# Minibinder variants against Phascolarctobacterium ArdA

The starting design was a 70-residue minibinder that lay against the antirestriction protein ArdA from Phascolarctobacterium with two helices. All structures and binding effects described here were computed, and none was measured.

Target sequence: MFKVFITNLGKYVEGKLIGKWLDLPCNNINEALKSIDVKPNSKYEEAFITDYENDWNYNVGEYENIYSLNELSKKLEKIQKEGSKEWLLAYCSALGENLQDAIENQEYQNSCFYQNEKTIDVTRELFNEWLNTIKDKELKKVIKWHFDYEEYAEEQLMDRYYDTEYGCIYI

Starting design: MKSKKEIELIISILEIAADQVISKYEQKISMGDSEYSERIIKKGKTVKKQIKKYFEEELEIIEEEEEEEE

Modelled complex:
């Protein structure tokens, strides 16, 4: 979901609020701009964004180029259709990386994401899966008693293993 | 099928777990503890090598698939 309130800049300066909500991606930006009296080579040539709403944690600039923003929204729609929305958002949250940079470099796809899980629970699950491959009963018992999942999750991987509101991610 | 990154994570968990056990029992030897501790250390080192080798085979398969996509 990605919405912007486009506003006629010139009319706003004149004390009039002429604008509308626009859902992105939009097939015809020029028609949307015309609907608020924004036209090239006219008295009102410019629009700006006075409000926005999205579920991508993206901060929209007041003077952001609407055509560029529309192209970004098409990329976001593709990522959502692929089922990768929460993966991308977790990556950006974990590293503090700009959303557009993360989309362009696609490095989030080189991480391991566990949606709606915490580091400690994923660590326990993977550890138990591995433990079942050990045939030596004595060693298996000793490892099981001494491995500290909390210490592992907090200390051994803290720079590469992150809990986010979307799940945990190993980068 | 596990991803390359997930296999790397599993290997890291295995190595840390084995190392924690080895370190704990090495400390018991330095405090005068016995043959049992030496046996556990030897087993831990052996298992660490065997399991790492097992997962390295899976990594090689994934790397071959990535090269074929180039």
């Amino acid at each position: 979901m990605f919405k912007v309130f486009i506003t006629n800049l010139g009319k706003y300066v004149e004390g009039k609020l002429i604008g509308k909500w626009l859902d992105l991606p939009c097939n015809n930006i020029n028609e949307a701009l015309k609907s608020i009296d924004v036209k090239p080579n006219s008295k009102y040539e410019e629009a700006f964004i006075t409000d926005y709403e999205n579920d991508w944690n993206y901060n929209v600039g007041e003077y952001e180029n609407i055509y560029s923003l529309n192209e970004l929204s098409k990329k976001l729609e593709k990522i959502q259709k692929e089922g990768s929305k929460e993966w991308l958002l977790a990556y950006c949250s974990a590293l503090g990386e700009n959303l557009q940079d993360a989309i362009e470099n696609q490095e989030y796809q080189n991480s391991c994401f566990y949606q709606n899980e915490k580091t400690i629970d994923v660590t326990r699950e993977l550890f138990n899966e591995w433990l079942n491959t050990i045939k030596d009963k004595e060693l298996k018992k000793v490892i099981k008693w001494h491995f500290d999942y909390e210490e592992y999750a907090e200390e051994q991987l803290m720079d590469r293993y992150y809990d986010t509101e979307y799940g945990c991610i190993y980068i | 099928m596990k991803s390359k990154k997930e296999i790397e994570l599993i290997i890291s968990i295995l190595e840390i777990a084995a190392d924690q056990v080895i370190s704990k029992y090495e400390q018991k030897i330095s405090m005068g503890d016995s043959e049992y501790s030496e046996r556990i250390i030897k087993k831990g080192k052996t298992v660490k090598k065997q399991i790492k080798k097992y997962f390295e085979e899976e990594l090689e398969i994934i790397e071959e698939e990535e090269e074929e996509e180039e």

The binder's first helix made most of the contacts. Its Lys5 and Glu6 sat by the target's Cys112, while Leu9, Ile13 and Ala17 covered a largely aromatic surface that included the target's Leu126, Phe127, Phe147, Tyr152 and Tyr170. The second helix ran past the target's Trp130 and the stretch from Asp136 to Val142. Below, residues numbered above 100 belong to the target and all others to the binder.

## K2A+L9W+I40H

In the starting design, Lys2 formed a salt bridge with the target's Glu129, Leu9 packed against Leu126, Tyr161 and Tyr170, and Ile40 touched Glu138 and Val142. The variant came out behind in the prediction and could not be placed reliably. Tryptophan may have been too bulky for the Leu9 site, although either other mutation could have contributed.

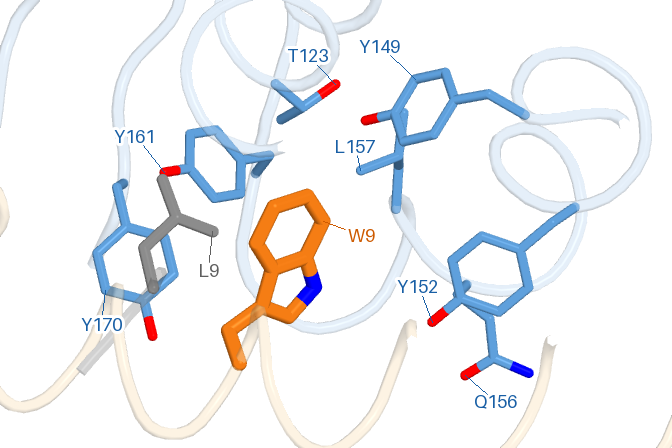
L9W near the target's Tyr152, Tyr161 and Tyr170, with the old side chain gray, the new one orange and target residues blue. The close-ups each come from a single predicted structure, whose polar contacts are dashed; the text follows the consensus of the predictions, so the two can differ.

## L14F+R39L+F55L

Leu14 rested on the target's Trp130, Arg39 paired with Glu138, and Phe55 had no consistent contact. Together, the mutations were predicted to strengthen binding greatly, and this variant became the current lead.

Phe14 stayed on Trp130, and Leu55 now reached it too. Leu39 made no lasting contact, and Glu138 lost its salt bridges to Arg39 and Lys43 but gained a hydrogen bond from Tyr36. Better nonpolar packing around Trp130 could explain the gain, though no mutation was isolated.

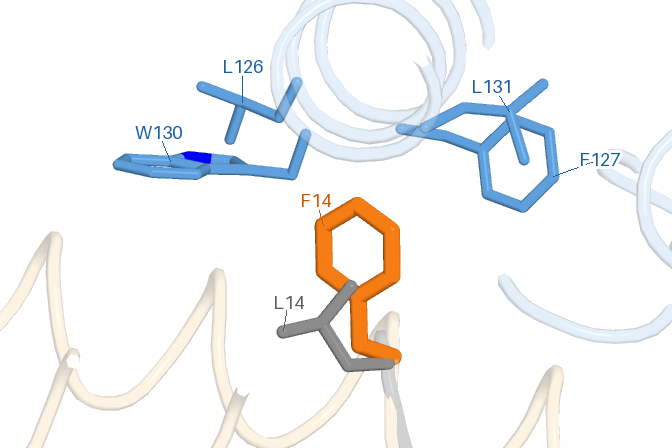
L14F beside the target's Leu126, Phe127, Trp130 and Leu131.

## L9I+I13V+Y36L

Leu9 lay against the target's Leu126, Tyr161 and Tyr170, Ile13 against Thr123, Leu126, Phe127, Phe147 and Tyr152, and Tyr36 hydrogen-bonded to Glu138. This variant was a far poorer predicted binder than the current lead, with no dependable pose. Reshaping two central side chains may have spoiled the fit, and leucine at 36 could not supply tyrosine's hydrogen bond.

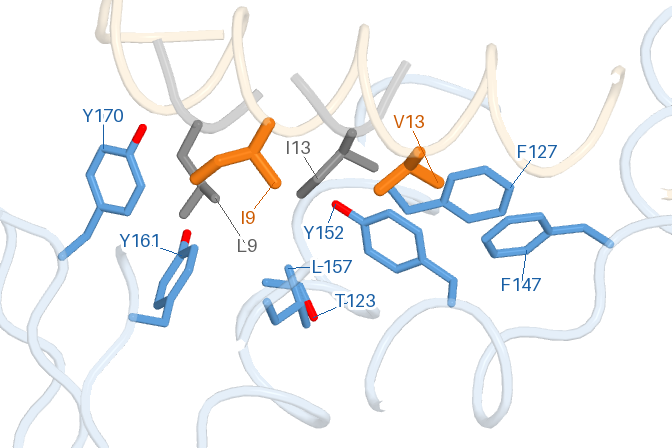
I13V and L9I among the target's Phe127, Phe147, Tyr152, Tyr161 and Tyr170.

## E6K+K24I+Y25I

Glu6 touched the target's Cys112 and hydrogen-bonded to Tyr114. Lys24 leaned on His146, while Tyr25 hydrogen-bonded to that histidine and touched Val142. The mutations were predicted to weaken binding severely, and the binder's position became uncertain. Reversing the charge at 6 and removing the polar groups near His146 were both plausible causes.

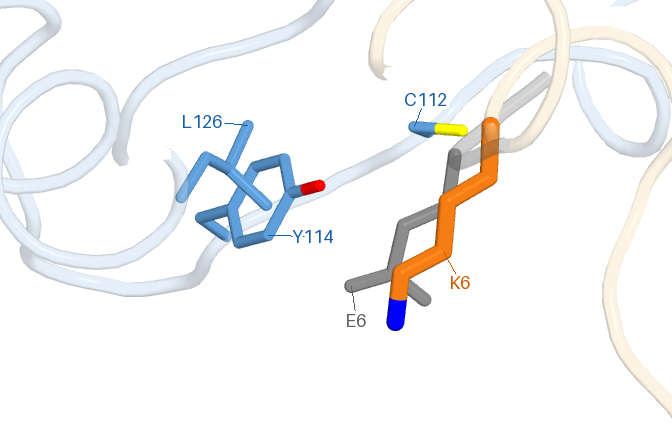
E6K with the target's Cys112, Tyr114 and Leu126.

## I13L+Y54N

Ile13 sat in its mostly aromatic pocket on the target, and Tyr54 touched Trp130. In the prediction, the variant fell far behind the current lead.

Leu13 kept Leu126 and Tyr152 but lost Thr123, Phe127 and Phe147, and Asn54 no longer held Trp130. The Glu8 salt bridge to Arg160 and the Ser12 hydrogen bond to Tyr152 also disappeared. Leucine branches farther from the backbone than isoleucine and may have filled the pocket less well, though Y54N could share the blame.

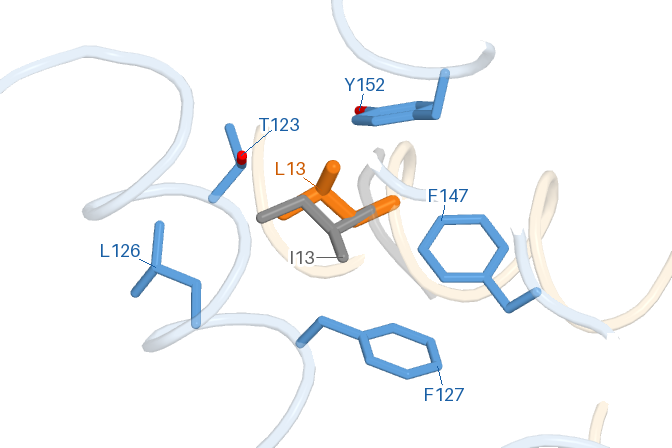
I13L among the target's Thr123, Leu126, Phe127, Phe147 and Tyr152.

## F14K

Phe14 lay against the target's Trp130. Lysine here was predicted to be helpful, and the variant became the current lead.

Lys14 still packed on Trp130. Leu9 gained Tyr114 and Ile16 gained Ala153 and Leu157, while Ser12 and Ile13 lost Tyr152 and Lys2 lost Glu129. An aromatic ring was apparently unnecessary at 14, perhaps because lysine's hydrocarbon stem could cover the tryptophan while its charged tip stayed in water.

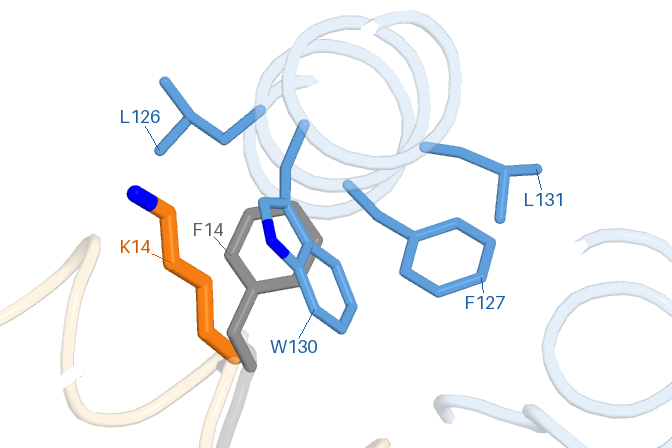
F14K beside the target's Leu126, Phe127, Trp130 and Leu131.

## L9I+Q20R+Y25T

Leu9 now contacted the target's Tyr114, Leu126, Tyr161 and Tyr170. Gln20 hydrogen-bonded to the backbone of His146 and touched Tyr152, and Tyr25 covered Val142 and His146. The variant scored far below the current lead in the prediction and had no trustworthy placement. L9I had again accompanied a large loss, but the longer, charged Arg20 or the much smaller Thr25 might also have been responsible.

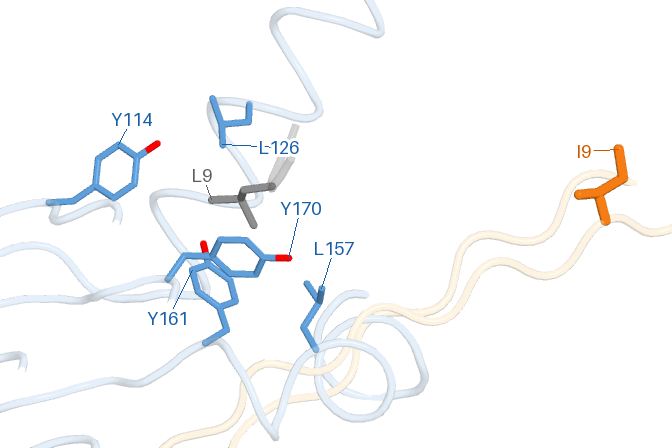
L9I near the target's Tyr114, Leu126, Tyr161 and Tyr170, with the variant laid onto the earlier design's pose.

## E6L+Y25L+G44N

Glu6 hydrogen-bonded to the target's Tyr114, Tyr25 covered Val142 and His146, and Gly44 only grazed Leu139. The combination was predicted to be very harmful.

Leu6 kept the Cys112 contact without the hydrogen bond, Leu25 reached only Val142, and Asn44 merely brushed Leu139 and Ile143. Leu9 also lost Tyr114. Renewed Tyr152 contacts from Ser12 and Ile13 apparently did not offset the losses at Tyr114 and His146.

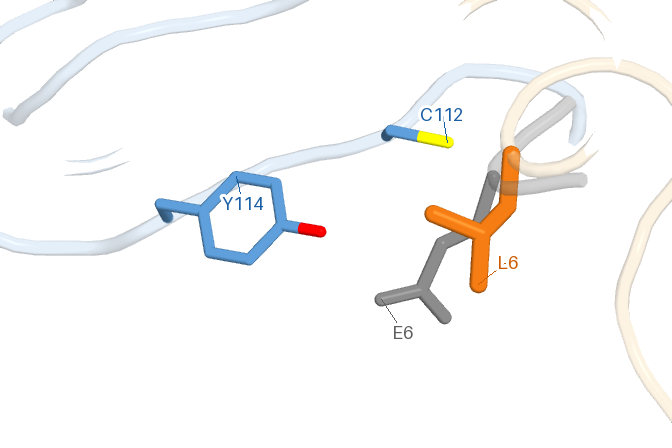
E6L next to the target's Cys112 and Tyr114.

## E6D

Glu6 packed on the target's Cys112 and hydrogen-bonded to Tyr114. Shortening it by one carbon was predicted to weaken binding sharply.

Asp6 kept both interactions, but neighboring Lys5 lost Ser111 and Cys112. Farther along, Ile16 lost Ala153, while Ile13 gained Tyr152 and Gln20 gained Phe147. The shorter side chain may have shifted the helix to reach Tyr114, although the contacts hardly explained so large a drop.

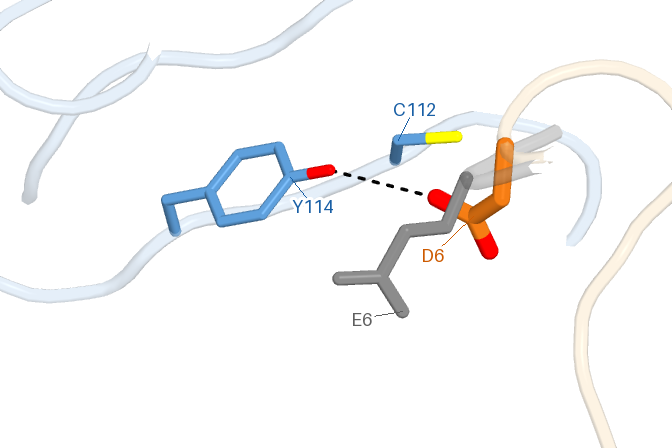
E6D next to the target's Cys112 and Tyr114.

## K5P+K14Q+I16V

Lys5 lay across the target's Ser111, Cys112, Tyr170 and Ile171, close to the like-charged Arg160. Lys14 rested on Trp130, and Ile16 touched Tyr152, Ala153, Gln156 and Leu157. The variant came out far behind in the prediction, without a settled pose. Proline lacks lysine's reach and may have distorted the start of the helix, but its effect could not be separated from the other two.

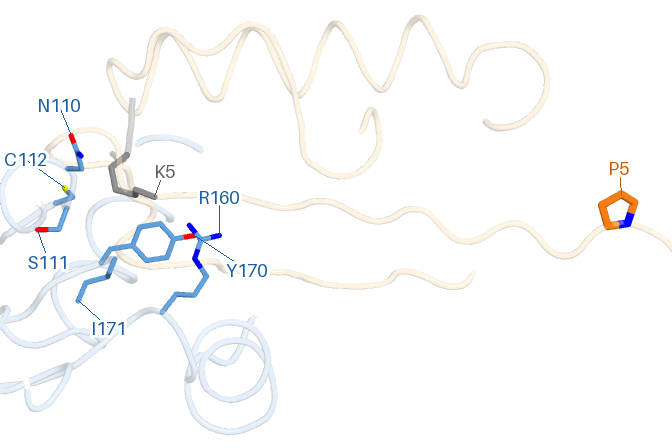
K5P near the target's Ser111, Cys112, Arg160, Tyr170 and Ile171, with the variant laid onto the earlier design's pose.

## L9M

Leu9 nestled among the target's Tyr114, Leu126, Tyr161 and Tyr170. Methionine there gave a much poorer predicted binder.

Met9 touched the same residues, yet Lys5 again lost Ser111 and Cys112, while Ser12 and Ile13 regained Tyr152. The pocket may prefer leucine's particular shape to a flexible, unbranched chain, since being hydrophobic was not enough.

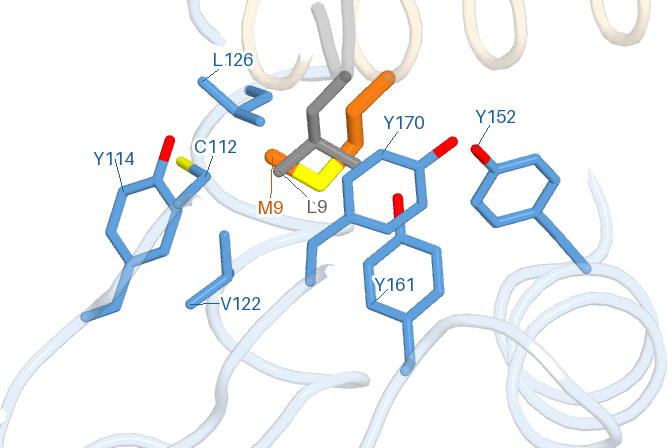
L9M among the target's Tyr114, Leu126, Tyr161 and Tyr170.

## K14Q+G44I

Lys14 packed on the target's Trp130, and Gly44 scarcely reached Leu139. The pair was predicted to strengthen binding, and this variant became the current lead.

Gln14 remained on Trp130, while Ile44 packed against Leu139 and Ile143. Ser12 and Ile13 regained Tyr152 and Gln20 picked up Phe147, although Ile16 lost Ala153 and Leu157 and Gln20 lost its hydrogen bond to His146. Isoleucine probably filled a nonpolar gap that glycine left open and asparagine had barely entered, but neither mutation was tested alone.

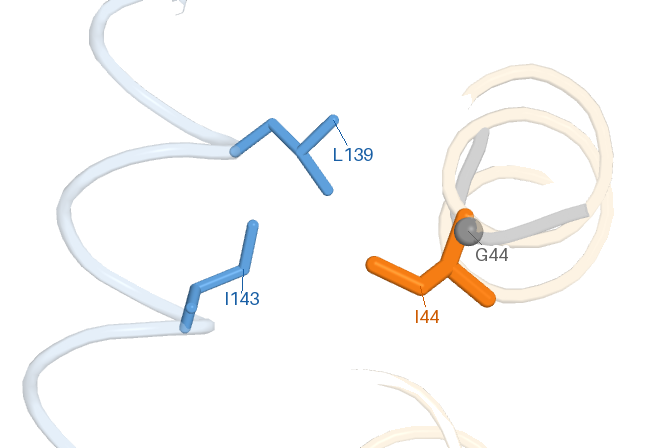
G44I against the target's Leu139 and Ile143.

## S12G+I16H+K43L

Ser12 hydrogen-bonded to the target's Tyr152, and Ile16 touched Tyr152, Glu155 and Gln156. Lys43 formed a salt bridge with Asp136 and packed on Leu139. The variant scored far below the current lead in the prediction, and its placement was unreliable. Glycine may have loosened the helix, histidine may have fitted poorly beside Tyr152, and leucine could not pair with Asp136.

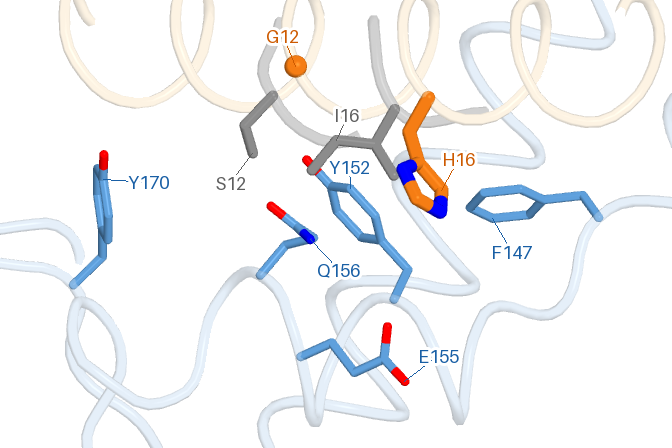
I16H and S12G near the target's Phe147, Tyr152, Glu155, Gln156 and Tyr170.

## S3N

Ser3, in the loop before the first helix, had no lasting contact with the target. Asparagine there was predicted to be very harmful and left the pose uncertain. No direct contact accounted for this. Serine often caps the start of a helix and may have done so here, but asparagine can cap helices too.

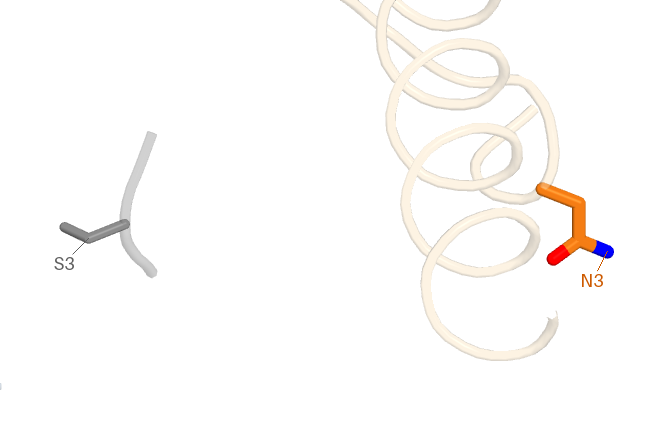
S3N, with the variant laid onto the earlier design's pose and no target residue close enough to be drawn.

## L9K+K43A+V47A

Leu9 occupied its tyrosine-lined pocket on the target, Lys43 paired with Asp136 and touched Leu139, and Val47 rested on Trp130. These mutations were predicted to weaken binding greatly, and no convincing pose emerged. Placing a charge in the Leu9 pocket was probably costly, and the two alanines may also have weakened the second helix's hold.

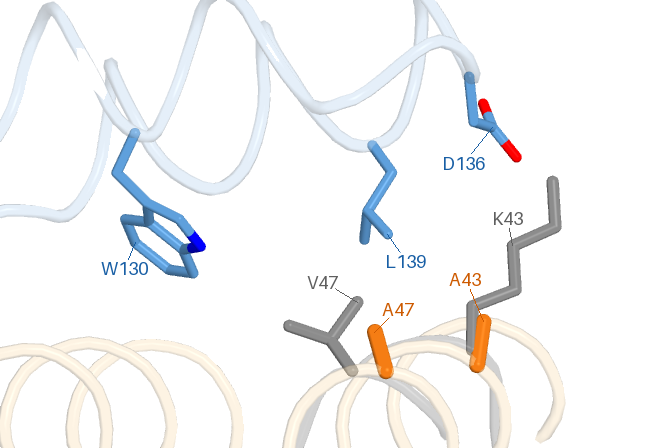
K43A and V47A near the target's Trp130, Asp136 and Leu139, with the variant laid onto the earlier design's pose.

## K5P+E15D

Lys5 spanned the target's Asn110, Ser111, Cys112, Tyr170 and Ile171, still close to Arg160, while Glu15 made no regular contact. The result was a far poorer predicted binder that could not be positioned with confidence. K5P had now appeared in two large losses, suggesting that lysine's packing or an undistorted helix mattered more than the nearby like charge. Aspartate, a poorer helix former than glutamate, may have added to the damage.

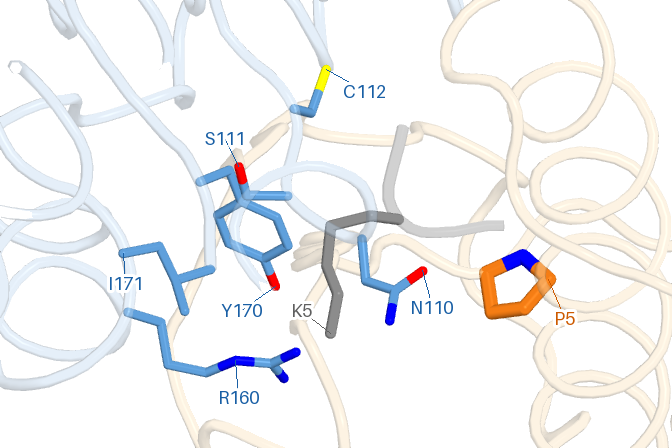
K5P near the target's Asn110, Ser111, Cys112, Arg160, Tyr170 and Ile171, with the variant laid onto the earlier design's pose.

## The final design and what the target favors

The best design overall was the K14Q+G44I variant, which differed from the start by L14Q+R39L+G44I+F55L. It was a far better predicted binder than the starting design, with a confidently modelled interface.

Final design: MKSKKEIELIISIQEIAADQVISKYEQKISMGDSEYSELIIKKIKTVKKQIKKYLEEELEIIEEEEEEEE

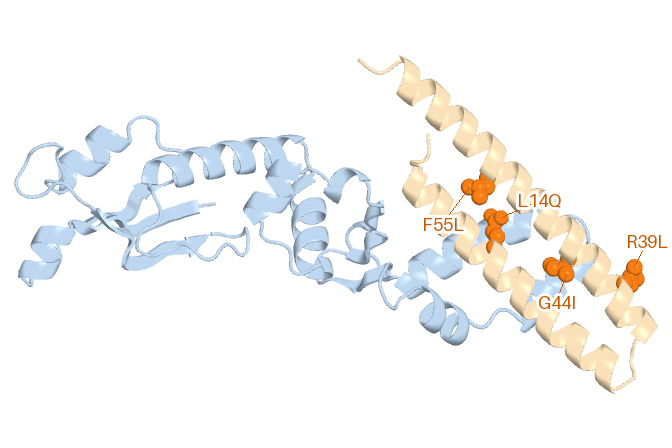
The final complex, with the target pale blue, the binder pale orange and the side chains that differ from the start as orange spheres.

The predictions favored a first helix anchored by closely fitted aliphatic side chains: Leu9 among the target's Tyr114, Leu126, Tyr161 and Tyr170, and Ile13 against Phe127, Phe147 and Tyr152. Around that core they favored keeping Lys5 by Cys112, a full-length glutamate at 6 for Tyr114, Ile16 by Tyr152, Gln20 by Phe147, and Tyr25 over Val142 and His146. Position 14, against Trp130, was more tolerant and did well with lysine or glutamine.

On the second helix, the best predicted design used Ile44 against Leu139 and Ile143, Val47 against Trp130, Tyr36 for Glu138 and Lys43 for Asp136. The Arg39 salt bridge appeared dispensable.

The clearest mutations to avoid were E6D, L9M and S3N, each predicted to be very harmful alone despite looking conservative. Proline at 5 and replacements at 13, 16, 25 or 43 were also disfavored, though only in combination with other mutations.